A tyrosine on a β-strand is the landmark of this site on a nuclear transport factor 2 family protein from Nocardia. Around it lie a helical stretch rich in basic residues and further strands bearing threonines and aliphatic side chains. The binder is an antibody Fv, numbered sequentially along each chain. All structures and outcomes here are computed rather than measured, and are presumably reasonable predictions.

Target: MRNESDLHEYLTVYPHQMAFGDDEPGVLVDRWFTPDIDFRNDGYRFDRRALVAHARPARKNAESVRVEVHRALLSNDTFAAHYTLYATLRTTGPTATEICMIGRLAADGRIAEVDQLTRSVPVEGE

Starting design: VH: QVQLVQSGAEVKKPGASVKVSCKAFGYTLPGVGIHWVRQAPGQGLEWVGWINPNSGKTNYAQKFQGRVTMTRDTSISTAYMELSRLRSDDTAVYYCARNHPFFFSFDIWGQGTMVTVSS VL: DIQMTQSPSSVSASVGDRVTIACRASESTDSLLNWYQQRPGKAPQLLIYATDQLKSGVPSRFSGSGSGTDFTLTINSLQPEDFATYYCQQEDTIPWTFGGGTKLEIK

Here is the predicted structure of the unmutated complex.
């Protein structure tokens, strides 16, 4: 990841690949994240093993996934984004989650740290 | 601080219905569902069902299908569980809980509502 | 439904002891296994998620391990506040099923 365009690609492509892609989840995680990734979401910590494990419920339950990026910024090794994840799940139906995140890149351009906060929002315009 | 506060204890006769409320205070994390889990005296935990607060979509454990109805009123941040045709083995503490945005682990629990069904 | 079997159903131990609690799933849960602590008269509290990830504020004496169908919770250097009932829970397949619980008593 080198610029804001790459960040936008991560935000829109990674969730879809985790839910519907043919790659093994570990391959996807290693493509975007460092082996020592520190991913924090609403006070929960996720290492590489936990991120890989998260793919299984996504692949079982997701019927559709779409990301709307509101803002994405990258400066040096620091990035920030504000986006909404729309998902339709077999178990729960349509959901929309607003996400604010700040992260850091490693020297090789992979994500080394993420700190994000989330909230549920109304499903857009149905 | 996020809290789930439940309605008070209920005593019911067999064949009656009970409706338990679960009110969220502070703010509700996005992407989360409200789950209902019960615990009979001296027994373990049993998942009853789930509601999506945004859409109102529900999913119930098979043994409660047809007897449980889960609803919500988003204007007052409150979820409800109604259990009908009560029998003595429905005597339990009924908890509401929410799941984590990323996982279906239950990170916030209500204090529980004791429902006693006796003849 | 995925059946969750916990053992032992109860254990007595002393302060400072190491205690291990087992949880076995009837089908693979692929690390989607959570642990809860329930103190008498209280609601359960999330302790560990994703097999081995401690919830914020949980003391480091707690640890989780396992994969597939076999999981463990370990408490190193047991403290008086640790006596409670412990539950595992799988989140791989609805309905979200719990183990039968392990009651930890401090002698």
């Amino acid at each position: 990841m080198r610029n804001e365009s790459d960040l936008h690609e991560y935000l829109t492509v990674y969730p879809h690949q985790m839910a519907f892609g043919d790659d093994e989840p570990g391959v996807l995680v290693d493509r975007w994240f460092t082996p020592d990734i520190d991913f924090r979401n609403d006070g929960y910590r996720f290492d590489r093993r936990a991120l890989v494990a998260h793919a299984r419920p996504a692949r079982k339950n997701a019927e559709s996934v779409r990301v709307e990026v509101h803002r994405a910024l990258l400066s040096n090794d620091t990035f920030a984004a504000h986006y909404t994840l729309y998902a339709t799940l077999r178990t729960t139906g349509p959901t929309a989650t607003e996400i604010c995140m700040i992260g850091r890149l490693a020297a090789d351009g992979r994500i080394a740290e993420v700190d994000q906060l989330t909230r549920s929002v109304p499903v857009e315009g149905e | 601080q996020v809290q789930l506060v439940q309605s008070g204890a209920e005593v019911k006769k067999p064949g009656a219905s009970v409706k338990v409320s679960c009110k969220a205070f502070g703010y509700t994390l996005p992407g989360v569902g409200i789950h209902w889990v019960r615990q009979a005296p001296g027994q373990g935990l049993e998942w009853v069902g789930w509601i999506n607060p945004n859409s109102g979509k529900t999913n119930y454990a098979q043994k409660f299908q047809g007897r449980v109805t889960m609803t919500r009123d988003t204007s007052i941040s409150t979820a409800y569980m109604e259990l009908s045709r009560l029998r003595s083995d429905d005597t339990a503490v009924y908890y509401c809980a929410r799941n984590h945005p990323f996982f279906f682990s239950f990170d916030i629990w209500g204090q529980g509502t004791m429902v006693t069904v006796s003849s | 439904d995925i059946q969750m079997t916990q053992s032992p159903s109860s254990v007595s131990a002393s302060v400072g002891d190491r205690v291990t609690i087992a949880c076995r799933a009837s089908e693979s849960t692929d690390s989607l296994l959570n642990w809860y602590q329930q103190r008498p008269g209280k609601a359960p509290q999330l302790l560990i998620y994703a097999t081995d990830q401690l919830k914020s504020g949980v003391p480091s004496r707690f640890s989780g391990s396992g994969s597939g169908t076999d999981f463990t919770l370990t408490i190193n250097s047991l403290q008086p506040e640790d006596f409670a009932t412990y539950y595992c829970q799988q989140e791989d397949t609805i309905p979200w099923t719990f183990g039968g619980g392990t009651k930890l008593e401090i002698k």

At the start, that tyrosine, target Tyr44, lies against heavy His100 and Asp107 and light Leu46 and Tyr49. CDR-H2 covers the region around target Thr92, while light-chain aspartates pair with target Arg49, Arg56 and Lys60. Each trial modifies the best design so far, the incumbent.

Trial 1 makes heavy K57F, and the likely effect is that predicted binding gets much stronger. In CDR-H2, both side chains lie against target Thr92 and Gly93, a surface that plausibly suits a flat ring better than a flexible, charged chain. Heavy Phe102 also moves from target His54 to Leu85, Thr97 and Ile99, so some of the gain may be indirect. The replacement is carried forward.

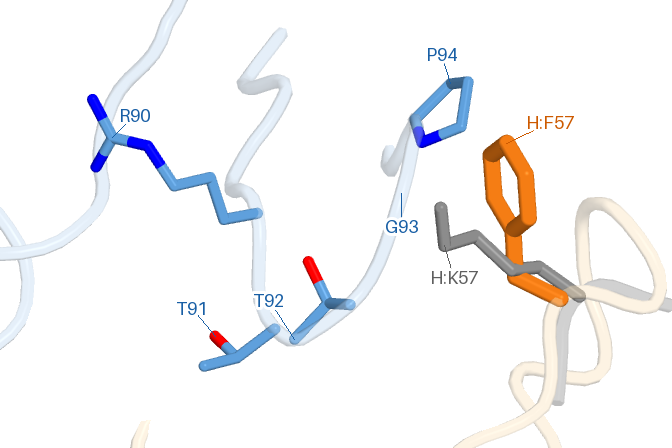
Heavy K57F beside target Arg90 through Pro94, with the old side chain gray, the new one orange and the target's residues blue. Only one of the repeated predictions is pictured each time, with dashes for its possible hydrogen bonds; the description keeps to bonds found in a majority of the models.

In trial 2, introducing heavy S55T and N99S is predicted to leave binding about where it is. Heavy position 55 in CDR-H2 only grazes the area around target Pro94 with either side chain, and position 99 in CDR-H3 has no lasting target contact. Both replacements appear too peripheral to matter, and neither is kept.

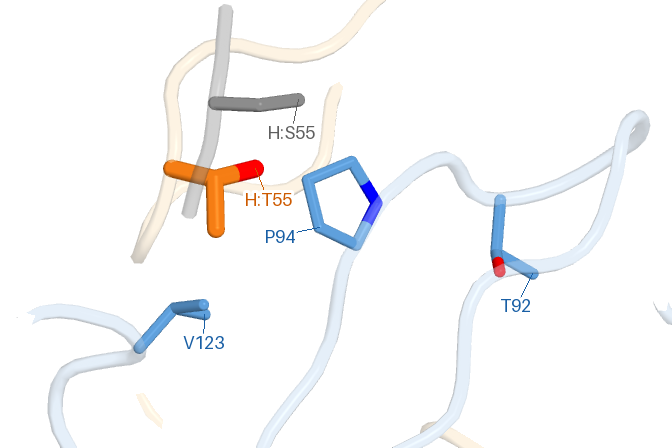
Heavy S55T with target Thr92, Pro94 and Val123.

In trial 3, light K55Q renders the binder far less potent in the model. The CDR-L2 lysine rests against target Tyr44, which glutamine hardly reaches, and heavy Phe103 loses its contact with the same ring. Lysine's long aliphatic stem probably helps enclose the tyrosine, and it stays.

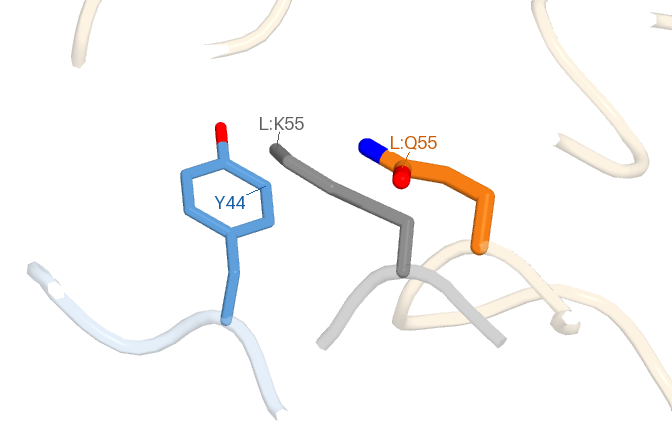
Light K55Q with target Tyr44.

Trial 4 examines heavy F102W with F103L, and the computed result is a loss relative to the incumbent. In CDR-H3, tryptophan leaves target Leu85, Thr97 and Ile99 for Phe39, Asn41, Phe46 and His54. Leucine keeps target Tyr44 and Phe46 but loses His54. Either the vacated nonpolar patch or the smaller side chain at 103 could be responsible.

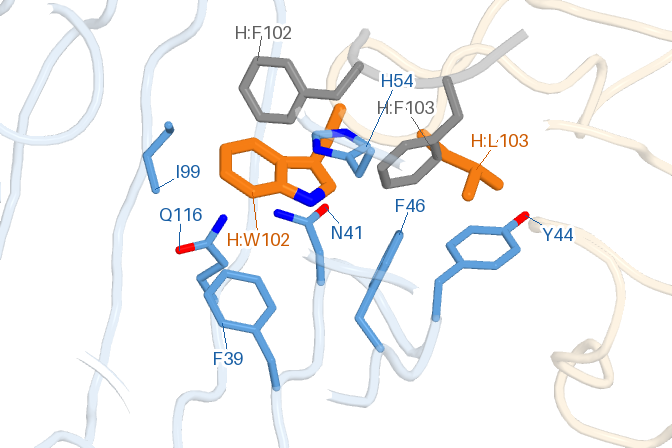
Heavy F102W and F103L among target Phe39, Asn41, Tyr44, Phe46, His54 and Ile99.

Under heavy F102Y and light D30E in trial 5, predicted affinity goes down. The new tyrosine leaves the patch around target Leu85, settles against Asn41, Phe46 and His54, and hydrogen-bonds to Gln116. Its hydroxyl may be poorly suited to the phenylalanine's site. In CDR-L1, the glutamate trades a salt bridge with target Lys60 for one with Arg56, and heavy His100 also lets go of target Asp42. The two replacements' effects cannot be separated.

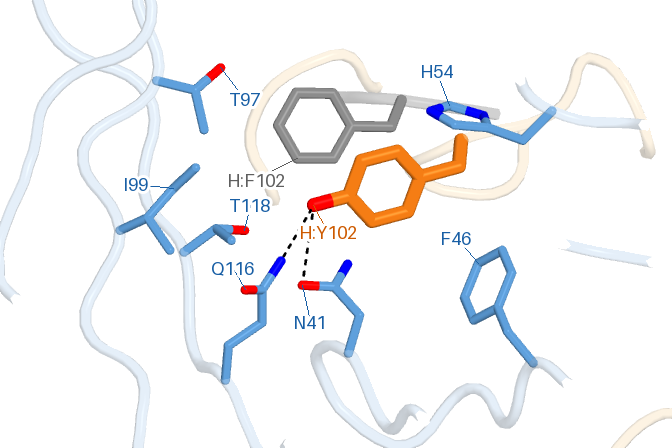
Heavy F102Y with target Asn41, Phe46, His54, Thr97, Ile99 and Gln116.

Trial 6 pairs light D92E with T93A, and according to the prediction this variant binds worse than the incumbent. Either acid at CDR-L3 position 92 forms a salt bridge with target Lys60. Light Thr93 has no steady contact to lose, and alanine only brushes that lysine. The contacts do not explain the loss.

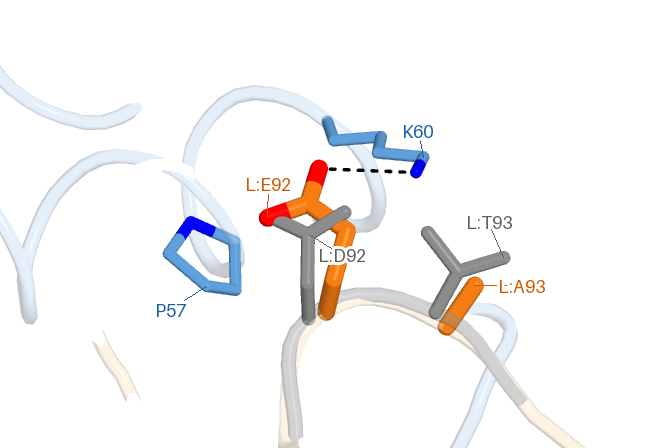
Light D92E and T93A with target Pro57 and Lys60.

Trial 7 combines heavy G31K with light Y49F, and the expected effect is weaker binding. Heavy position 31 in CDR-H1 skims target Ser120 before and after. In the light framework, phenylalanine preserves the packing against target Tyr44, Arg45 and Phe46 but cannot make the hydrogen bond to the Arg45 backbone. The missing hydroxyl is a plausible cause, though it is not tested alone.

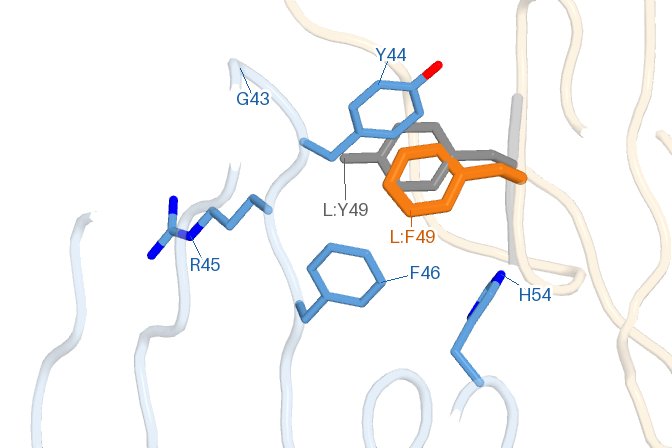
Light Y49F with target Tyr44, Arg45 and Phe46.

In trial 8, introducing heavy F102Y and F103L is predicted to lower binding. The tyrosine again gives up the nonpolar patch and bonds to target Gln116. Where heavy Phe103 touches target Tyr44, Phe46 and His54, leucine retains only Phe46. Heavy His100 also loses target Asp42, suggesting that CDR-H3 as a whole sits less well.

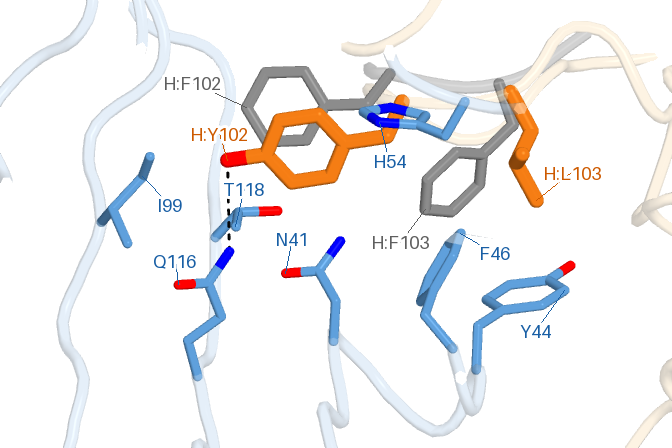
Heavy F102Y and F103L with target Asn41, Tyr44, Phe46, His54, Gln116 and Thr118.

In trial 9, heavy G31D renders the modelled binder neither noticeably more nor less potent. The residue now hydrogen-bonds through its backbone to target Ser120, while light Asp30 loses its salt bridge to target Lys60. These changes may offset each other, or bonds at this edge may be worth little. The incumbent stands.

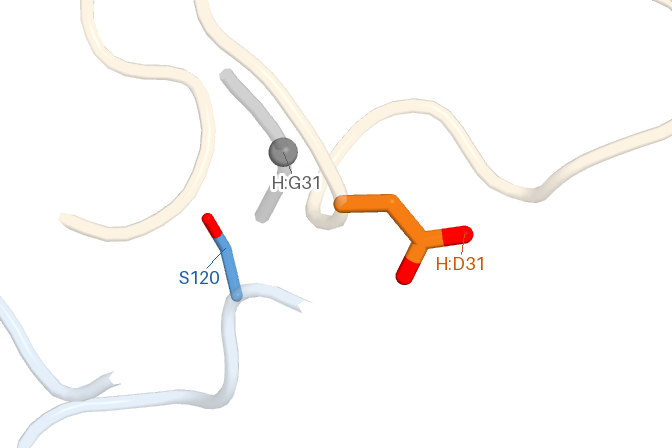
Heavy G31D with target Ser120.

Trial 10 examines heavy S55T with F103L, and the prediction is a loss in binding. Threonine settles against target Pro94, while leucine holds target Tyr44 and Phe46 but drops His54. Nearby, heavy Phe102 loses target Ile99 and light Tyr49 loses target Phe46. Since S55T is tolerated in trial 2, looser packing around the leucine is the likelier cause.

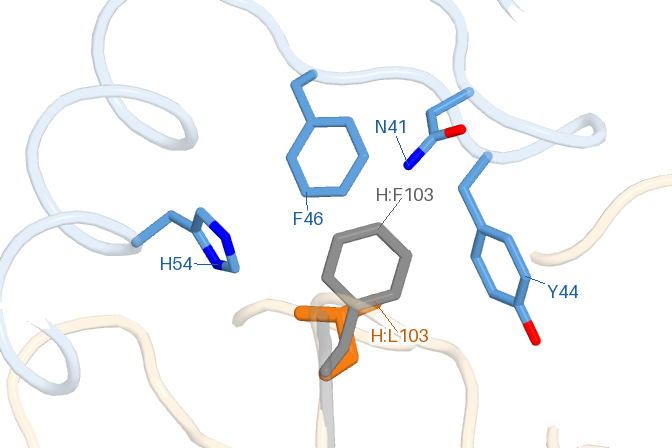
Heavy F103L with target Asn41, Tyr44, Phe46 and His54.

Under heavy P30N and D107Y in trial 11, computed affinity falls sharply. Heavy position 30 in CDR-H1 remains at the fringe of target Ser120. In CDR-H3, the new tyrosine still touches target Tyr44 but lacks the aspartate's hydrogen bond to it. Heavy His100 loses target Asp42, and heavy Phe102 loses target Leu85. A bulky ring in place of a small acceptor may unsettle the loop, although P30N could contribute.

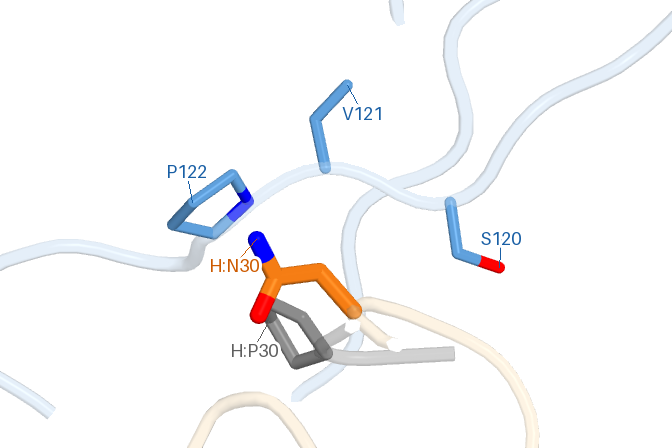
Heavy P30N with target Ser120, Val121 and Pro122.

Trial 12 combines heavy G31D with H100R, and according to the prediction the variant binds better than the incumbent. In CDR-H3, histidine hydrogen-bonds to target Asp42 and leans on it and Tyr44. Arginine instead forms a salt bridge with that loop aspartate and reaches the backbone of target Thr118. Heavy Asp31 only grazes target Ser120 and makes little difference alone in trial 9, so arginine's charge and reach probably supply the gain. Both replacements are carried forward.

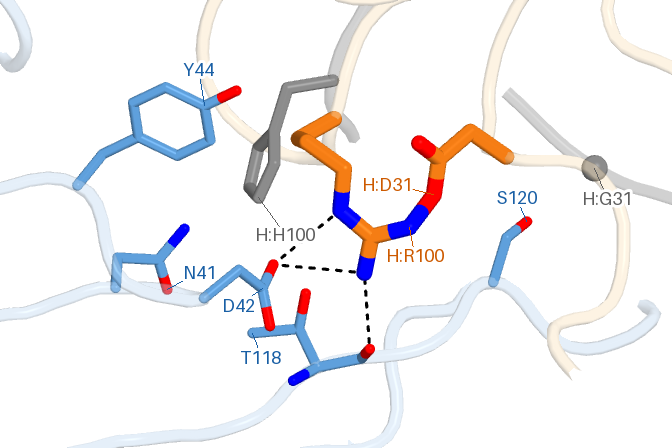
Heavy H100R and G31D with target Asp42, Tyr44, Thr118 and Ser120.

Trial 13 makes heavy S55R and light D30E, and the expected effect is that binding stays about the same. Where serine hardly meets the target, arginine reaches its Glu124 backbone and Glu126. The light-chain glutamate turns a glancing contact with target Arg56 into a salt bridge. Polar contacts with a chain end or an exposed side chain may barely repay the cost of ordering them. Neither replacement is kept.

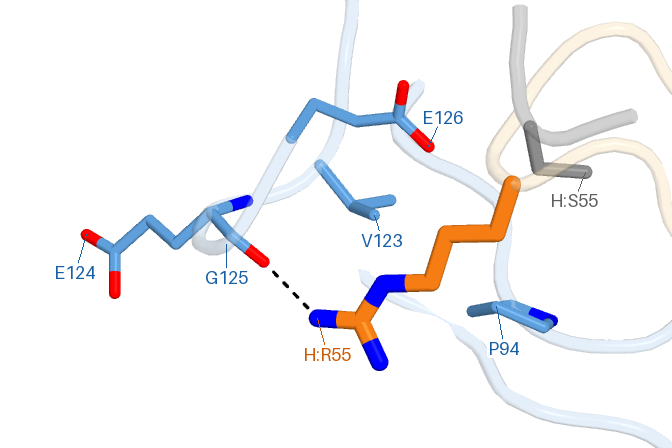
Heavy S55R with target Pro94 and Val123 through Glu126.

In trial 14, heavy N52Q and light S31V render the binder more potent in the model. In CDR-H2, glutamine makes only glancing contacts around target Thr95, much as asparagine does. In CDR-L1, valine rests against target Arg49, which serine only brushes, plausibly using the arginine's aliphatic stem. Heavy Asn54 also gains a hydrogen bond to the target Val121 backbone, and light Lys55 settles against target Tyr44. Neither replacement can be credited alone, and both join the incumbent.

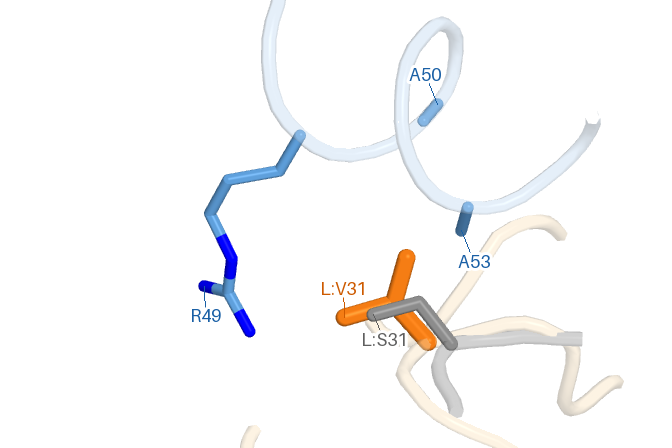
Light S31V with target Arg49, Ala50 and Ala53.

Trial 15 examines heavy F102Y and light D30E on this new background, and the computed result is a loss. The tyrosine keeps target Leu85 but not Thr97 or Ile99. The glutamate gains a salt bridge with target Arg56 and loses Ala53, while light Lys55 slips off target Tyr44. With D30E tolerated in trial 13, poorer packing by the tyrosine is the stronger suspect.

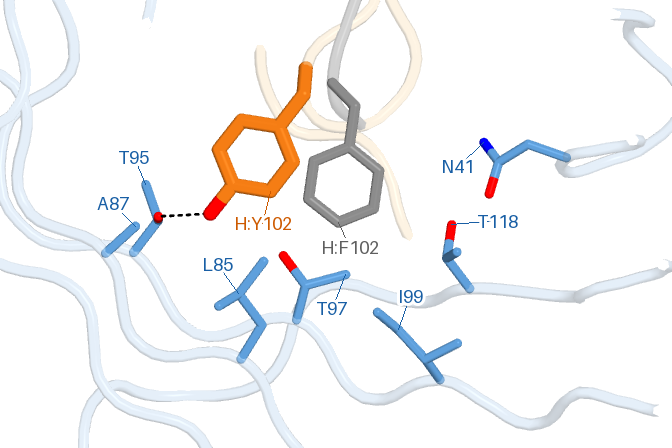
Heavy F102Y with target Leu85, Thr97, Ile99 and their neighbours.

Under heavy T58P and F102Y in trial 16, predicted affinity goes down. Heavy position 58 in CDR-H2 makes no lasting target contact either way, though proline could strain the backbone. The tyrosine stays on target Leu85 and Thr97 and hydrogen-bonds to Thr95 and Thr97, but loses Ile99. Heavy Phe103 and light Lys55 both come away from target Tyr44. The new hydrogen bonds apparently do not make up for the lost packing.

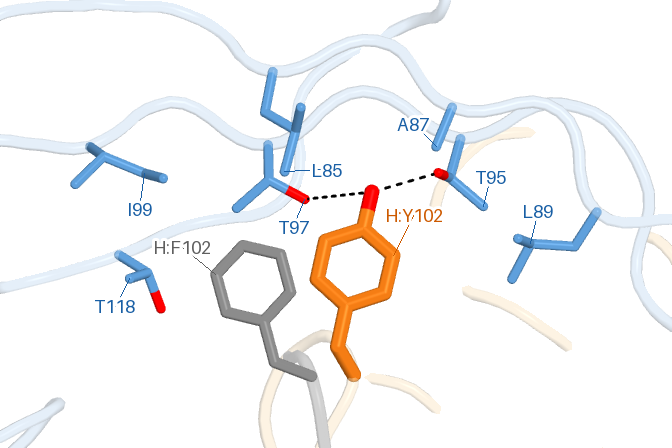
Heavy F102Y with target Leu85, Thr95, Thr97 and Ile99.

Trial 17 makes light D52S, and according to the prediction the variant binds much like the incumbent. The CDR-L2 aspartate sits near the like charge of target Asp47, and serine removes that pairing while hydrogen-bonding to target Arg49. The nearby arginine may already offset the repulsion, leaving little to gain. The replacement is not kept.

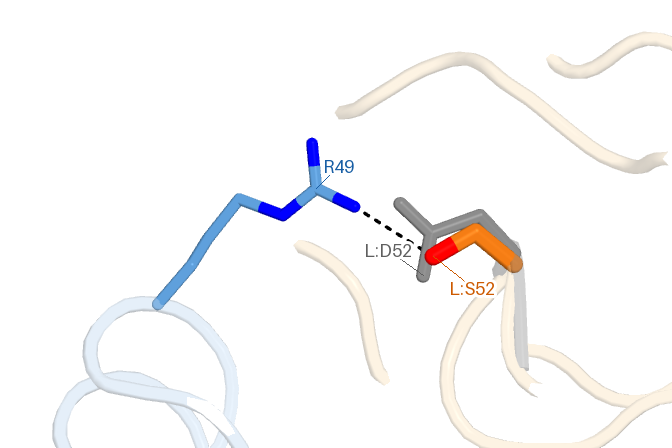
Light D52S with target Arg49.

The best design overall comes from trial 14 and carries heavy G31D, N52Q, K57F and H100R with light S31V. It is predicted to bind far better than the starting design, and its interface is modelled with confidence.

Final design: VH: QVQLVQSGAEVKKPGASVKVSCKAFGYTLPDVGIHWVRQAPGQGLEWVGWIQPNSGFTNYAQKFQGRVTMTRDTSISTAYMELSRLRSDDTAVYYCARNRPFFFSFDIWGQGTMVTVSS VL: DIQMTQSPSSVSASVGDRVTIACRASESTDVLLNWYQQRPGKAPQLLIYATDQLKSGVPSRFSGSGSGTDFTLTINSLQPEDFATYYCQQEDTIPWTFGGGTKLEIK

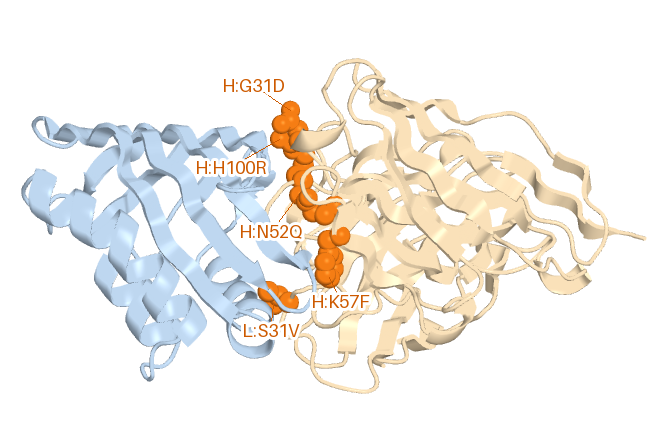
The final complex, with the target pale blue, the binder pale orange and the side chains that differ from the start as orange spheres.

The predictions favor a binder that encloses target Tyr44 with both chains. Heavy Phe103 and light Lys55 supply packing, heavy Asp107 hydrogen-bonds to the tyrosine, and light Tyr49 bonds to the neighbouring backbone. Glutamine at light 55 is predicted to be very costly by itself. Variants with leucine at heavy 103, tyrosine at heavy 107 or phenylalanine at light 49 also lose, though each carries a second replacement.

Beyond the tyrosine, the predictions favor phenylalanine at heavy 57 over target Thr92 and Gly93, a long cation at heavy 100 facing target Asp42, and phenylalanine at heavy 102 on target Leu85, Thr97 and Ile99. Along the basic helix, they support keeping light Asp92 and Thr93 together, and light Val31 helps at least in company with heavy Gln52. Extra polar contacts at the rim bring little predicted benefit. A hydroxyl or a larger ring at heavy 102 is best avoided, since every variant carrying one is predicted to bind worse, even when it makes new hydrogen bonds.